The target was the IS891/IS1136/IS1341 transposase from Cyanophyceae, possibly just one domain of it.

Target sequence: MLKAFKYRIYPTSEQSVLLAKSFSCARWFDNYALNLTSETYKQTGKGLSRNEIIKLLPSLKKEYEWLSEVPSQVLQQAALNLSSAFLNFFEGRAKYPNFKKKQNRQSIRFPQHCKLKNNVLVLPKIGKVYCQVSRPPEGNLKSVTVSVNPSGEYFVSSLYDDGKDLPQKSTSRLRGSAEITVEA

Starting minibinder: SKKKEKERERFLAEASMMIAFLKADIEDYEKEGEDSLMSKEEYEQFKKFLKRLKKRKKEKEKQ

The predicted pose of the binder on its target:
């Protein structure tokens, strides 16, 4: 069963700069991919696949060298997120994808290659970040999402697979696990 | 009414675009398999969604 655990994290000043760059690069590439996909369809009647979008990154990094400063998987996830956004729109779960704007709240997803052990979160390219683990997670770490709130506080939402069957219908505090009462 | 006709035109345009997007990912998987960054489960879901969307588009075109 997949469970999400949210913890407060404390990046260094240098790590905070890299995270801010990662948020900006992900937003830029999301907007680039959305525009390119839409324009390609308008001009040719054809779509762009996830692979076609991701294969643009080497050339884009040559033109926009700052894209190389962030973890590649963060940019690759943007192409996957775009596919999901269109599916969610057509299934009635979301509005048509819009260009992302600067926001006080930002997040990026690391789909793999992360570790969380002994209050240390290891993020690709960012490095080791102190993580306040208030409740030990159970199972295998699948992915993480790093976010920052308007107050400048950083969080990780970590997704774990514990290998157990789905729980019975019961009142649970799963949404309550998003309440970070001890880490402020 | 003009409102209904604009809604129909918008649906047809958006459905056509989504069909093109789905086809691109499906064709990529059929050529490269797991190298396409898509799982077999996602591929099967995309094919089912494509069939359903084509049917909805055809029904809307008849109205």
């Amino acid at each position: 069963m997949l469970k999400a655990f949210k913890y407060r994290i404390y990046p260094t000043s240098e790590q905070s700069v890299l995270l801010a760059k990662s948020f900006s690069c992900a937003r830029w590439f999301d907007n680039y991919a959305l525009n390119l996909t839409s324009e390609t369809y308008k001009q040719t009647g054809k779509g762009l696949s996830r692979n076609e979008i991701i294969k643009l990154l080497p050339s884009l990094k040559k033109e926009y060298e700052w894209l190389s400063e962030v973890p590649s998987q963060v940019l690759q996830q943007a192409a996957l997120n775009l596919s999901s956004a269109f599916l969610n729109f057509f299934e009635g779960r979301a509005k048509y994808p819009n260009f992302k704007k600067k926001q006080n709240r930002q997040s990026i997803r690391f789909p793999q290659h992360c570790k969380l052990k002994n209050n240390v979160l290891v993020l690709p390219k960012i490095g080791k970040v102190y993580c306040q683990v208030s409740r030990p997670p159970e199972g295998n770490l699948k992915s993480v999402t790093v976010s920052v709130n308007p107050s400048g506080e950083y969080f990780v939402s970590s997704l774990y697979d514990d290998g157990k069957d789905l729980p019975q219908k019961s009142t649970s505090r799963l949404r309550g696990s998003a309440e970070i009462t001890v880490e402020a | 009414s003009k409102k209904k006709e604009k809604e129909r035109e918008r649906f047809l345009a958006e459905a056509s675009m989504m069909i093109a997007f789905l086809k691109a990912d499906i064709e990529d998987y059929e050529k490269e398999g797991e190298d396409s960054l898509m799982s077999k489960e996602e591929y099967e879901q995309f094919k089912k969604f494509l069939k359903r969307l084509k049917k909805r588009k055809k029904e809307k075109e008849k109205q």

Every structure here was predicted, and every binding outcome was computed from those structures rather than measured.

The first variant carried L22F, and the predicted verdict was a large gain. Leu22, in the binder's first helix, had made no steady contact with the target, whereas Phe22 packed against the target's Ser83, Phe86 and Leu87. Next door, the binder's Phe21 also picked up target Leu82 and Ser83. The longer, flat aromatic side chain probably reached a largely hydrophobic helix face that leucine fell short of. This variant became the template, the best design so far and the basis for further edits.

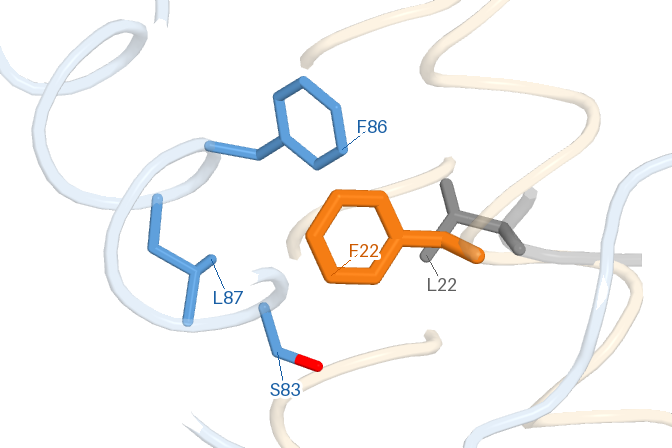
L22F beside target Ser83, Phe86 and Leu87, with the old side chain in gray, the new one in orange and target residues in blue. Here and below, any dashes link polar atoms that lie close in one sampled model; the text follows the consensus of the predictions, so the two can differ.

When L37I and L53V were tried together, modelled binding dropped sharply. Leu37, in the binder's loop, had made a backbone hydrogen bond to target Arg50 and packed on Arg50, Asn51 and Ile54. Ile37 lost that bond and touched only Arg50 and Leu80. In the second helix, Val53 still met target Phe90, as leucine had. Branching close to the backbone may have unsettled the loop, but neither edit was tested alone. Both were discarded.

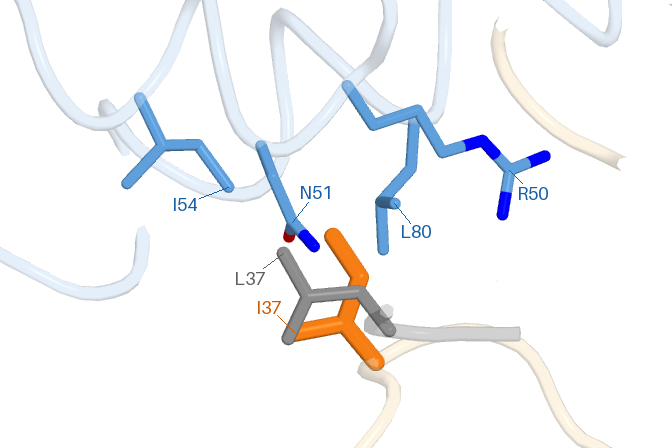
L37I with target Arg50, Asn51, Ile54 and Leu80.

F21L made predicted binding weaker. In the template, Phe21 had lain against target Thr37, Leu82, Ser83 and Phe86. Leu21 kept Thr37 and Phe86 and added Gly47, but no longer reached Leu82 or Ser83. Leucine preserved the hydrophobic character yet apparently filled the space less well, so phenylalanine stayed.

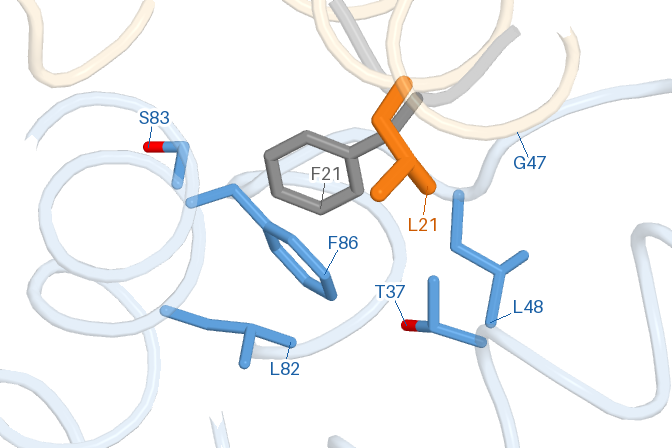
F21L among target Thr37, Gly47, Leu82, Ser83 and Phe86.

With E14Q, computed binding improved. Gln14, in the first helix, packed on target Tyr96 just as Glu14 had, while farther along the binder's Asp25 gained a salt bridge with target Arg50. A neutral amide may sit more comfortably against an aromatic ring than a carboxylate does, although the local contacts did not explain the gain. E14Q joined the template.

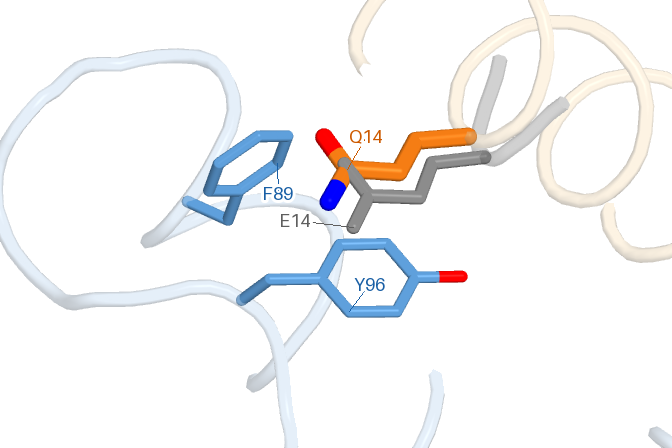
E14Q near target Phe89 and Tyr96.

Placed in this template, D28E left predicted binding about where it was. Asp28, late in the first helix, had packed on target Ser49 and hydrogen-bonded to Asn51. The longer Glu28 packed on and hydrogen-bonded to both, but the salt bridge from binder Asp25 to target Arg50 disappeared. These changes may have offset each other, and the edit was not kept.

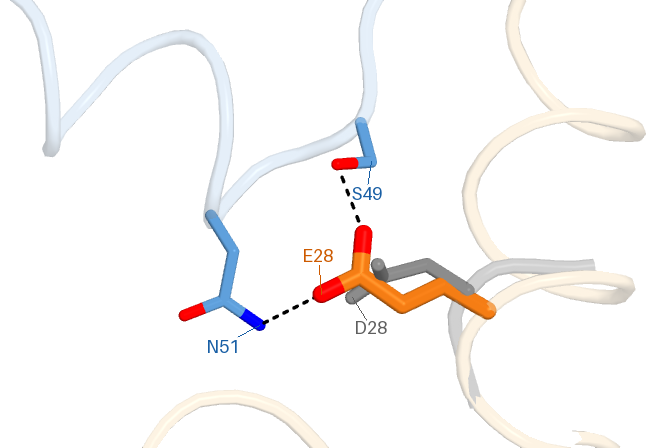
D28E beside target Ser49 and Asn51.

The next variant combined F21Q and F22L, and the computed verdict was a large loss. Gln21 touched target Thr37 and Gly47 and hydrogen-bonded to the backbone of Leu48, but gave up Leu82, Ser83 and Phe86. Leu22, as in the starting design, had no steady contact. A new hydrogen bond seemed poor compensation for removing both rings from the target's helix face. The template was unchanged.

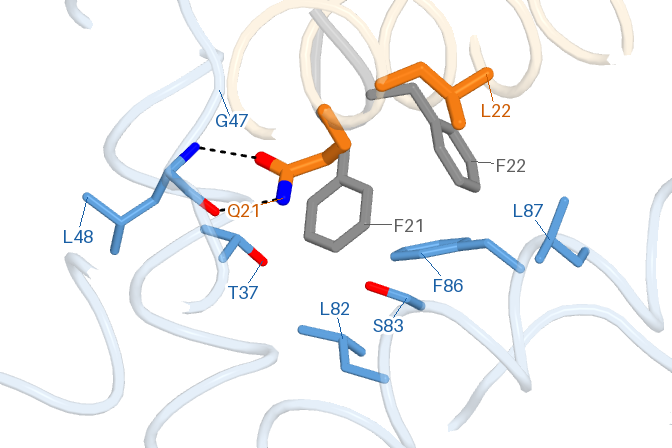
F21Q and F22L with target Thr37, Gly47, Leu48, Leu82, Ser83, Phe86 and Leu87.

F21Q was then tried alone, and modelled binding again fell steeply. The binder could not be placed on the target with confidence, so there were no new contacts to interpret. Losing Phe21 was therefore damaging even with Phe22 present, plausibly because a polar amide could not replace a ring against target Leu82 and Phe86. The edit was dropped.

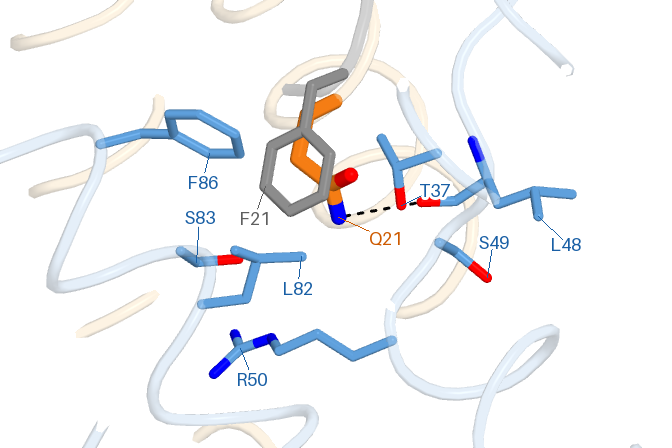
F21Q near target Thr37, Leu48, Leu82, Ser83 and Phe86.

D35H made no real difference to predicted binding. Asp35, in the binder's loop, had hydrogen-bonded to target Asn51, whereas His35 only grazed it. That bond probably contributed little, as often happens when water can readily stand in for either partner. The template kept Asp35.

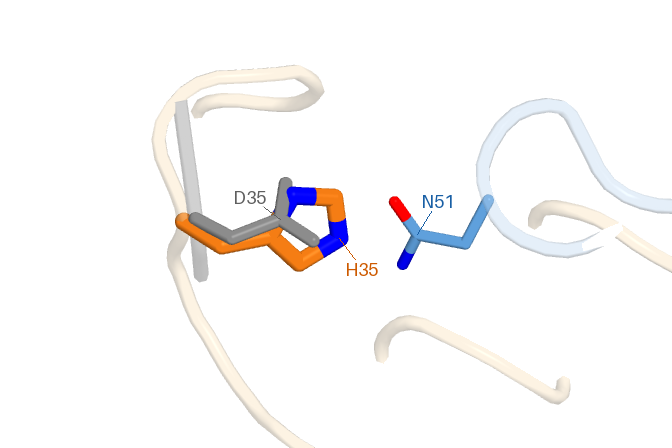
D35H beside target Asn51.

With F22M and R56H, computed binding weakened greatly, and the complex had no reliable predicted arrangement. Phe22 had covered target Ser83, Phe86 and Leu87. Arg56, in the binder's second helix, had packed on target Phe90 and hydrogen-bonded to its backbone. Methionine lacks a broad ring and histidine lacks arginine's reach, so either could have been responsible. Neither went forward.

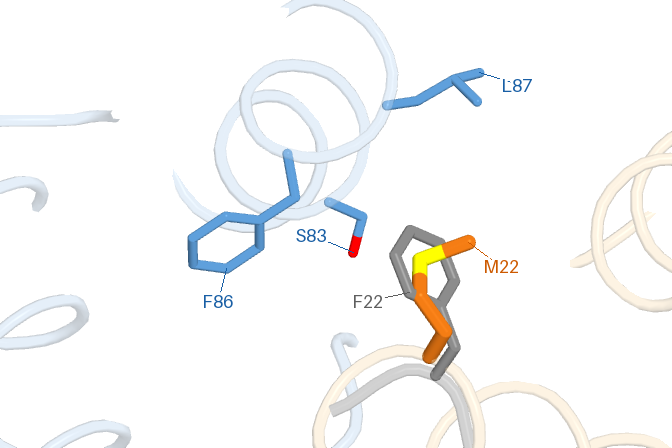
F22M with target Ser83, Phe86 and Leu87.

Introduced into the template's second helix, F46Y and L53M shifted predicted binding unfavorably. Phe46 had packed on target Arg50 and Ser83, while Tyr46 instead hydrogen-bonded to Arg50 and packed on Leu87. Met53 kept leucine's contact with target Phe90. The added hydroxyl may have pulled the ring from a better position, or methionine's flexibility may have carried a cost. The paired test could not separate these, and both edits were set aside.

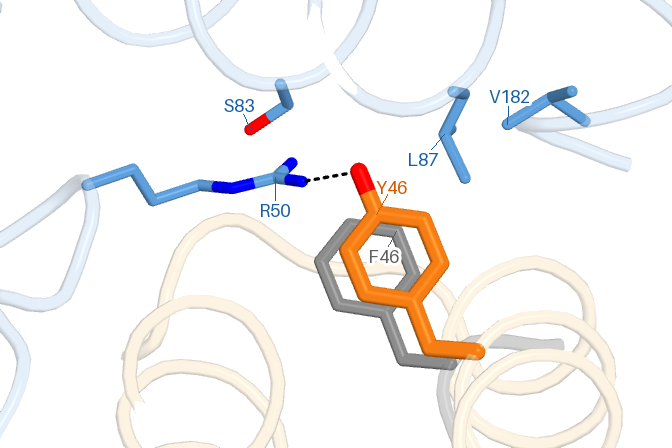
F46Y near target Arg50, Ser83 and Leu87.

M17I and D28Q were assessed together, and the predicted verdict was a gain. In the first helix, Ile17 retained methionine's packing on target Ser38 and Tyr41 but lost Phe86. Gln28 hydrogen-bonded to target Ser49 and packed on Asn51, reversing the roles these partners had with Asp28. Elsewhere, binder Phe11 gained target Phe89, Ser16 gained Tyr41, and Phe21 gained Arg50. The helix may have settled into a better fit, though neither edit could be credited alone. Both entered the template.

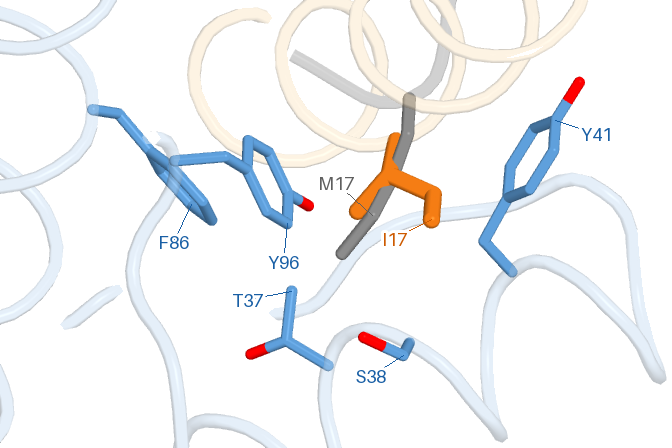
M17I with target Thr37, Ser38, Tyr41, Phe86 and Tyr96.

When M18L was tried, modelled binding dropped sharply. Met18, in the first helix, had nestled among the target's Phe86, Phe89 and Tyr96. Leu18 held the phenylalanines but missed Tyr96, and binder Phe11, Ile17 and Phe21 each lost some packing too. Methionine's long, unbranched chain and polarizable sulfur likely suited this aromatic cluster better than leucine's forked end. Met18 stayed.

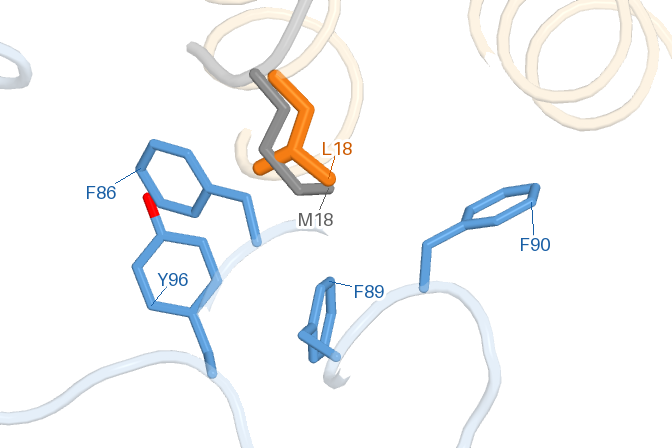
M18L among target Phe86, Phe89, Phe90 and Tyr96.

R52Y made predicted binding much weaker. Arg52, in the second helix, had both packed on target Phe90 and formed a salt bridge with Glu91. Tyr52 preserved the packing but had no positive charge to offer, and binder Arg56 also lost its hydrogen bond to the Phe90 backbone. Ring contact alone seemed insufficient here, and arginine was retained.

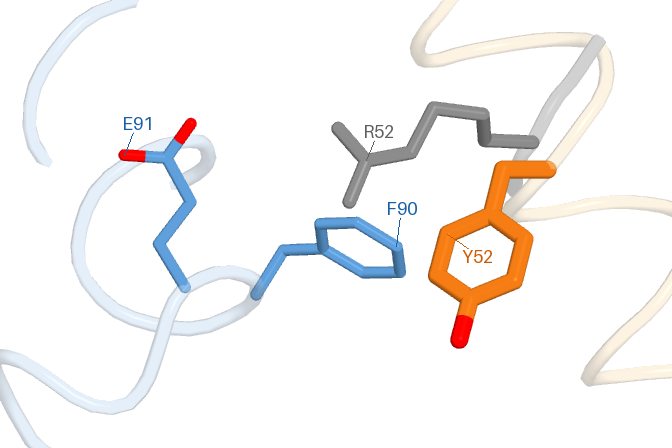
R52Y beside target Phe90 and Glu91.

With F21W, computed binding weakened greatly. Trp21 kept target Thr37, Leu82, Ser83 and Phe86 but lost Arg50, while the binder's Phe22 came away from Ser83 and its Phe46 from Arg50. The larger ring system may have crowded the site and displaced its neighbors. Together with the leucine and glutamine variants, this suggested that size mattered as well as hydrophobicity. Phe21 remained.

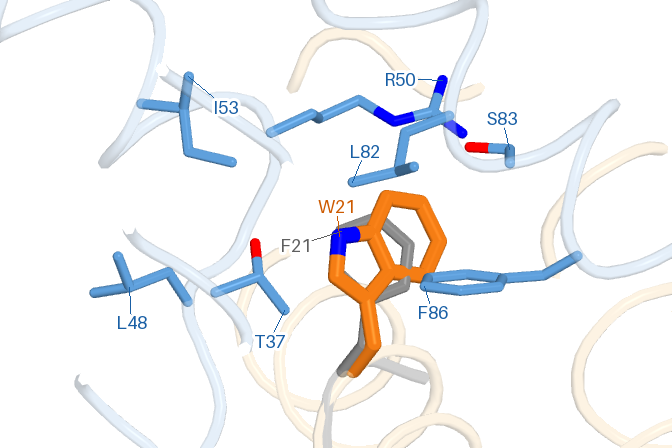
F21W among target Thr37, Arg50, Leu82, Ser83 and Phe86.

Placed in the template, F11L and F21E shifted predicted binding strongly for the worse, leaving the binder's position uncertain. Phe11, early in the first helix, had packed on target Phe89. Glu21 put a charge where a ring had met target Leu82 and Phe86. That was the likelier culprit, given that glutamine alone had also fared badly there, but the share due to F11L was unknown. Both edits were discarded.

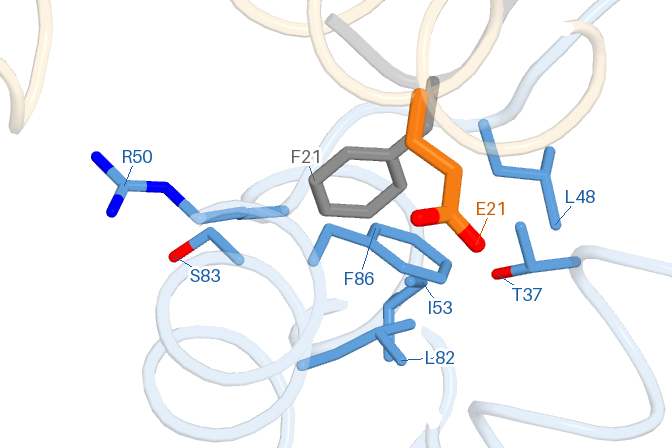
F21E, with the variant laid onto the template's pose, near target Thr37, Arg50, Leu82, Ser83 and Phe86.

For Q14G, the computed verdict was a large loss. Gln14 had rested on target Tyr96, which Gly14 hardly reached. More distant contacts also went, including binder Phe21 with target Arg50 and binder Leu37 with target Ile54. Glycine removes the side chain and tends to destabilize helices, so both packing and helix shape may have suffered. Gln14 was kept.

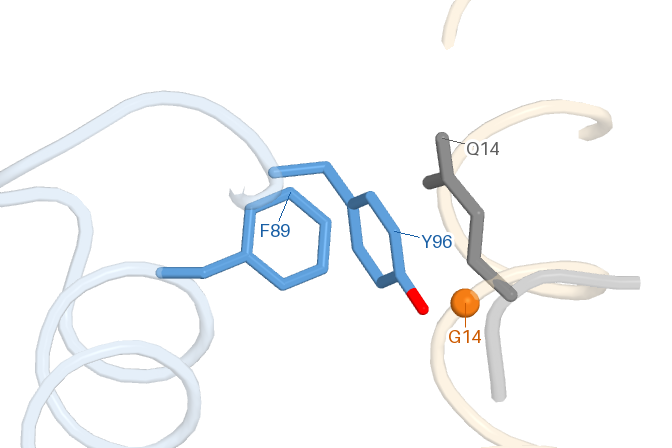
Q14G near target Phe89 and Tyr96.

F46K and F49W were tried together, and modelled binding fell steeply. Lys46 traded phenylalanine's packing on target Arg50 for a hydrogen bond to Ser83. Trp49, also in the second helix, kept target Leu87 and Phe90 and added Glu91, while binder Gln14 and Met18 both lost target Tyr96. A positive charge near Arg50 or extra bulk at position 49 could have disturbed the fit, but neither was isolated. The template stood.

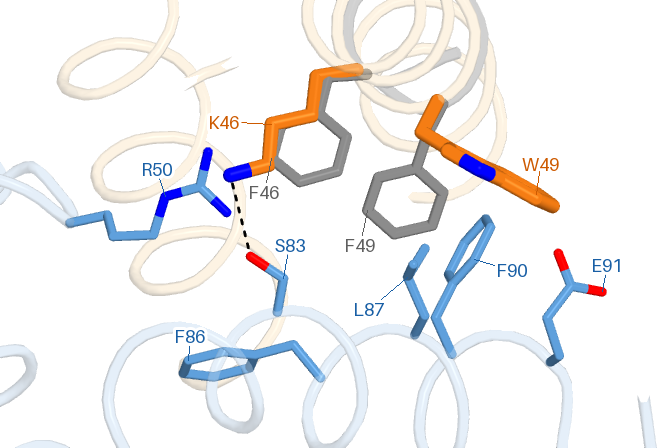
F46K and F49W with target Arg50, Ser83, Leu87, Phe90 and Glu91.

R52T made predicted binding weaker, though by less than R52Y had. Thr52 still packed on target Phe90 but lacked the salt bridge to Glu91. Both replacements thus kept the ring contact and lost the charge pair, which pointed to the salt bridge as the important feature. Tyrosine's bulk may have added a further cost. This edit was also left out.

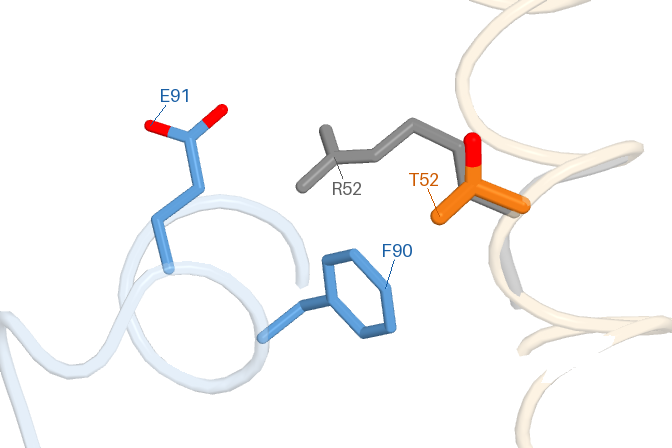
R52T beside target Phe90 and Glu91.

The best design overall carried L22F, E14Q, M17I and D28Q. It was predicted to bind far better than the starting design, with a confidently modelled interface.

Final sequence: SKKKEKERERFLAQASIMIAFFKADIEQYEKEGEDSLMSKEEYEQFKKFLKRLKKRKKEKEKQ

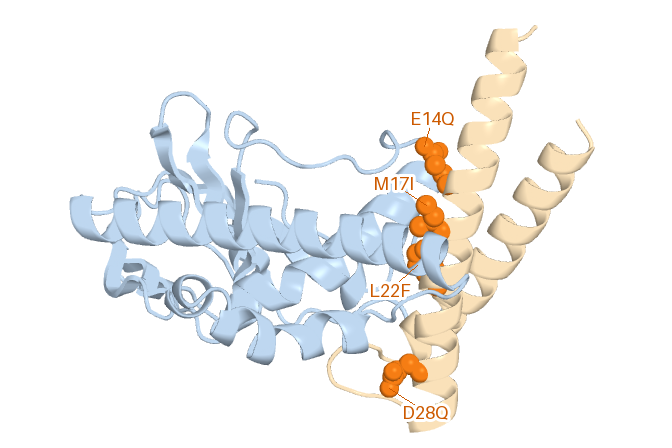
The whole final complex, with the target in pale blue, the binder in pale orange and side chains that differ from the start as orange spheres.

Taken together, the predictions favored a hydrophobic core on the binder's first helix, with Phe21 and Phe22 covering target Leu82, Ser83, Phe86 and Leu87, and a flexible Met18 among target Phe86, Phe89 and Tyr96. They also favored neutral Gln14 against target Tyr96 and positively charged Arg52 beside target Glu91. Ile17 against target Tyr41 and Gln28 at target Ser49 and Asn51 were favored as a pair. Binder Leu37 and Phe46 near target Arg50, and Phe49, Leu53 and Arg56 around target Phe90, seemed worth keeping, although they were only changed in combination with other edits.

The predictions argued against smaller, larger or polar replacements for binder Phe21, leucine at 18 or 22, glycine at 14, and loss of the charge at 52. There was more latitude around target Asn51, where gaining or losing a side-chain hydrogen bond mattered little. What this target appeared to reward most was close-fitting hydrophobic packing, supported by a well-placed salt bridge.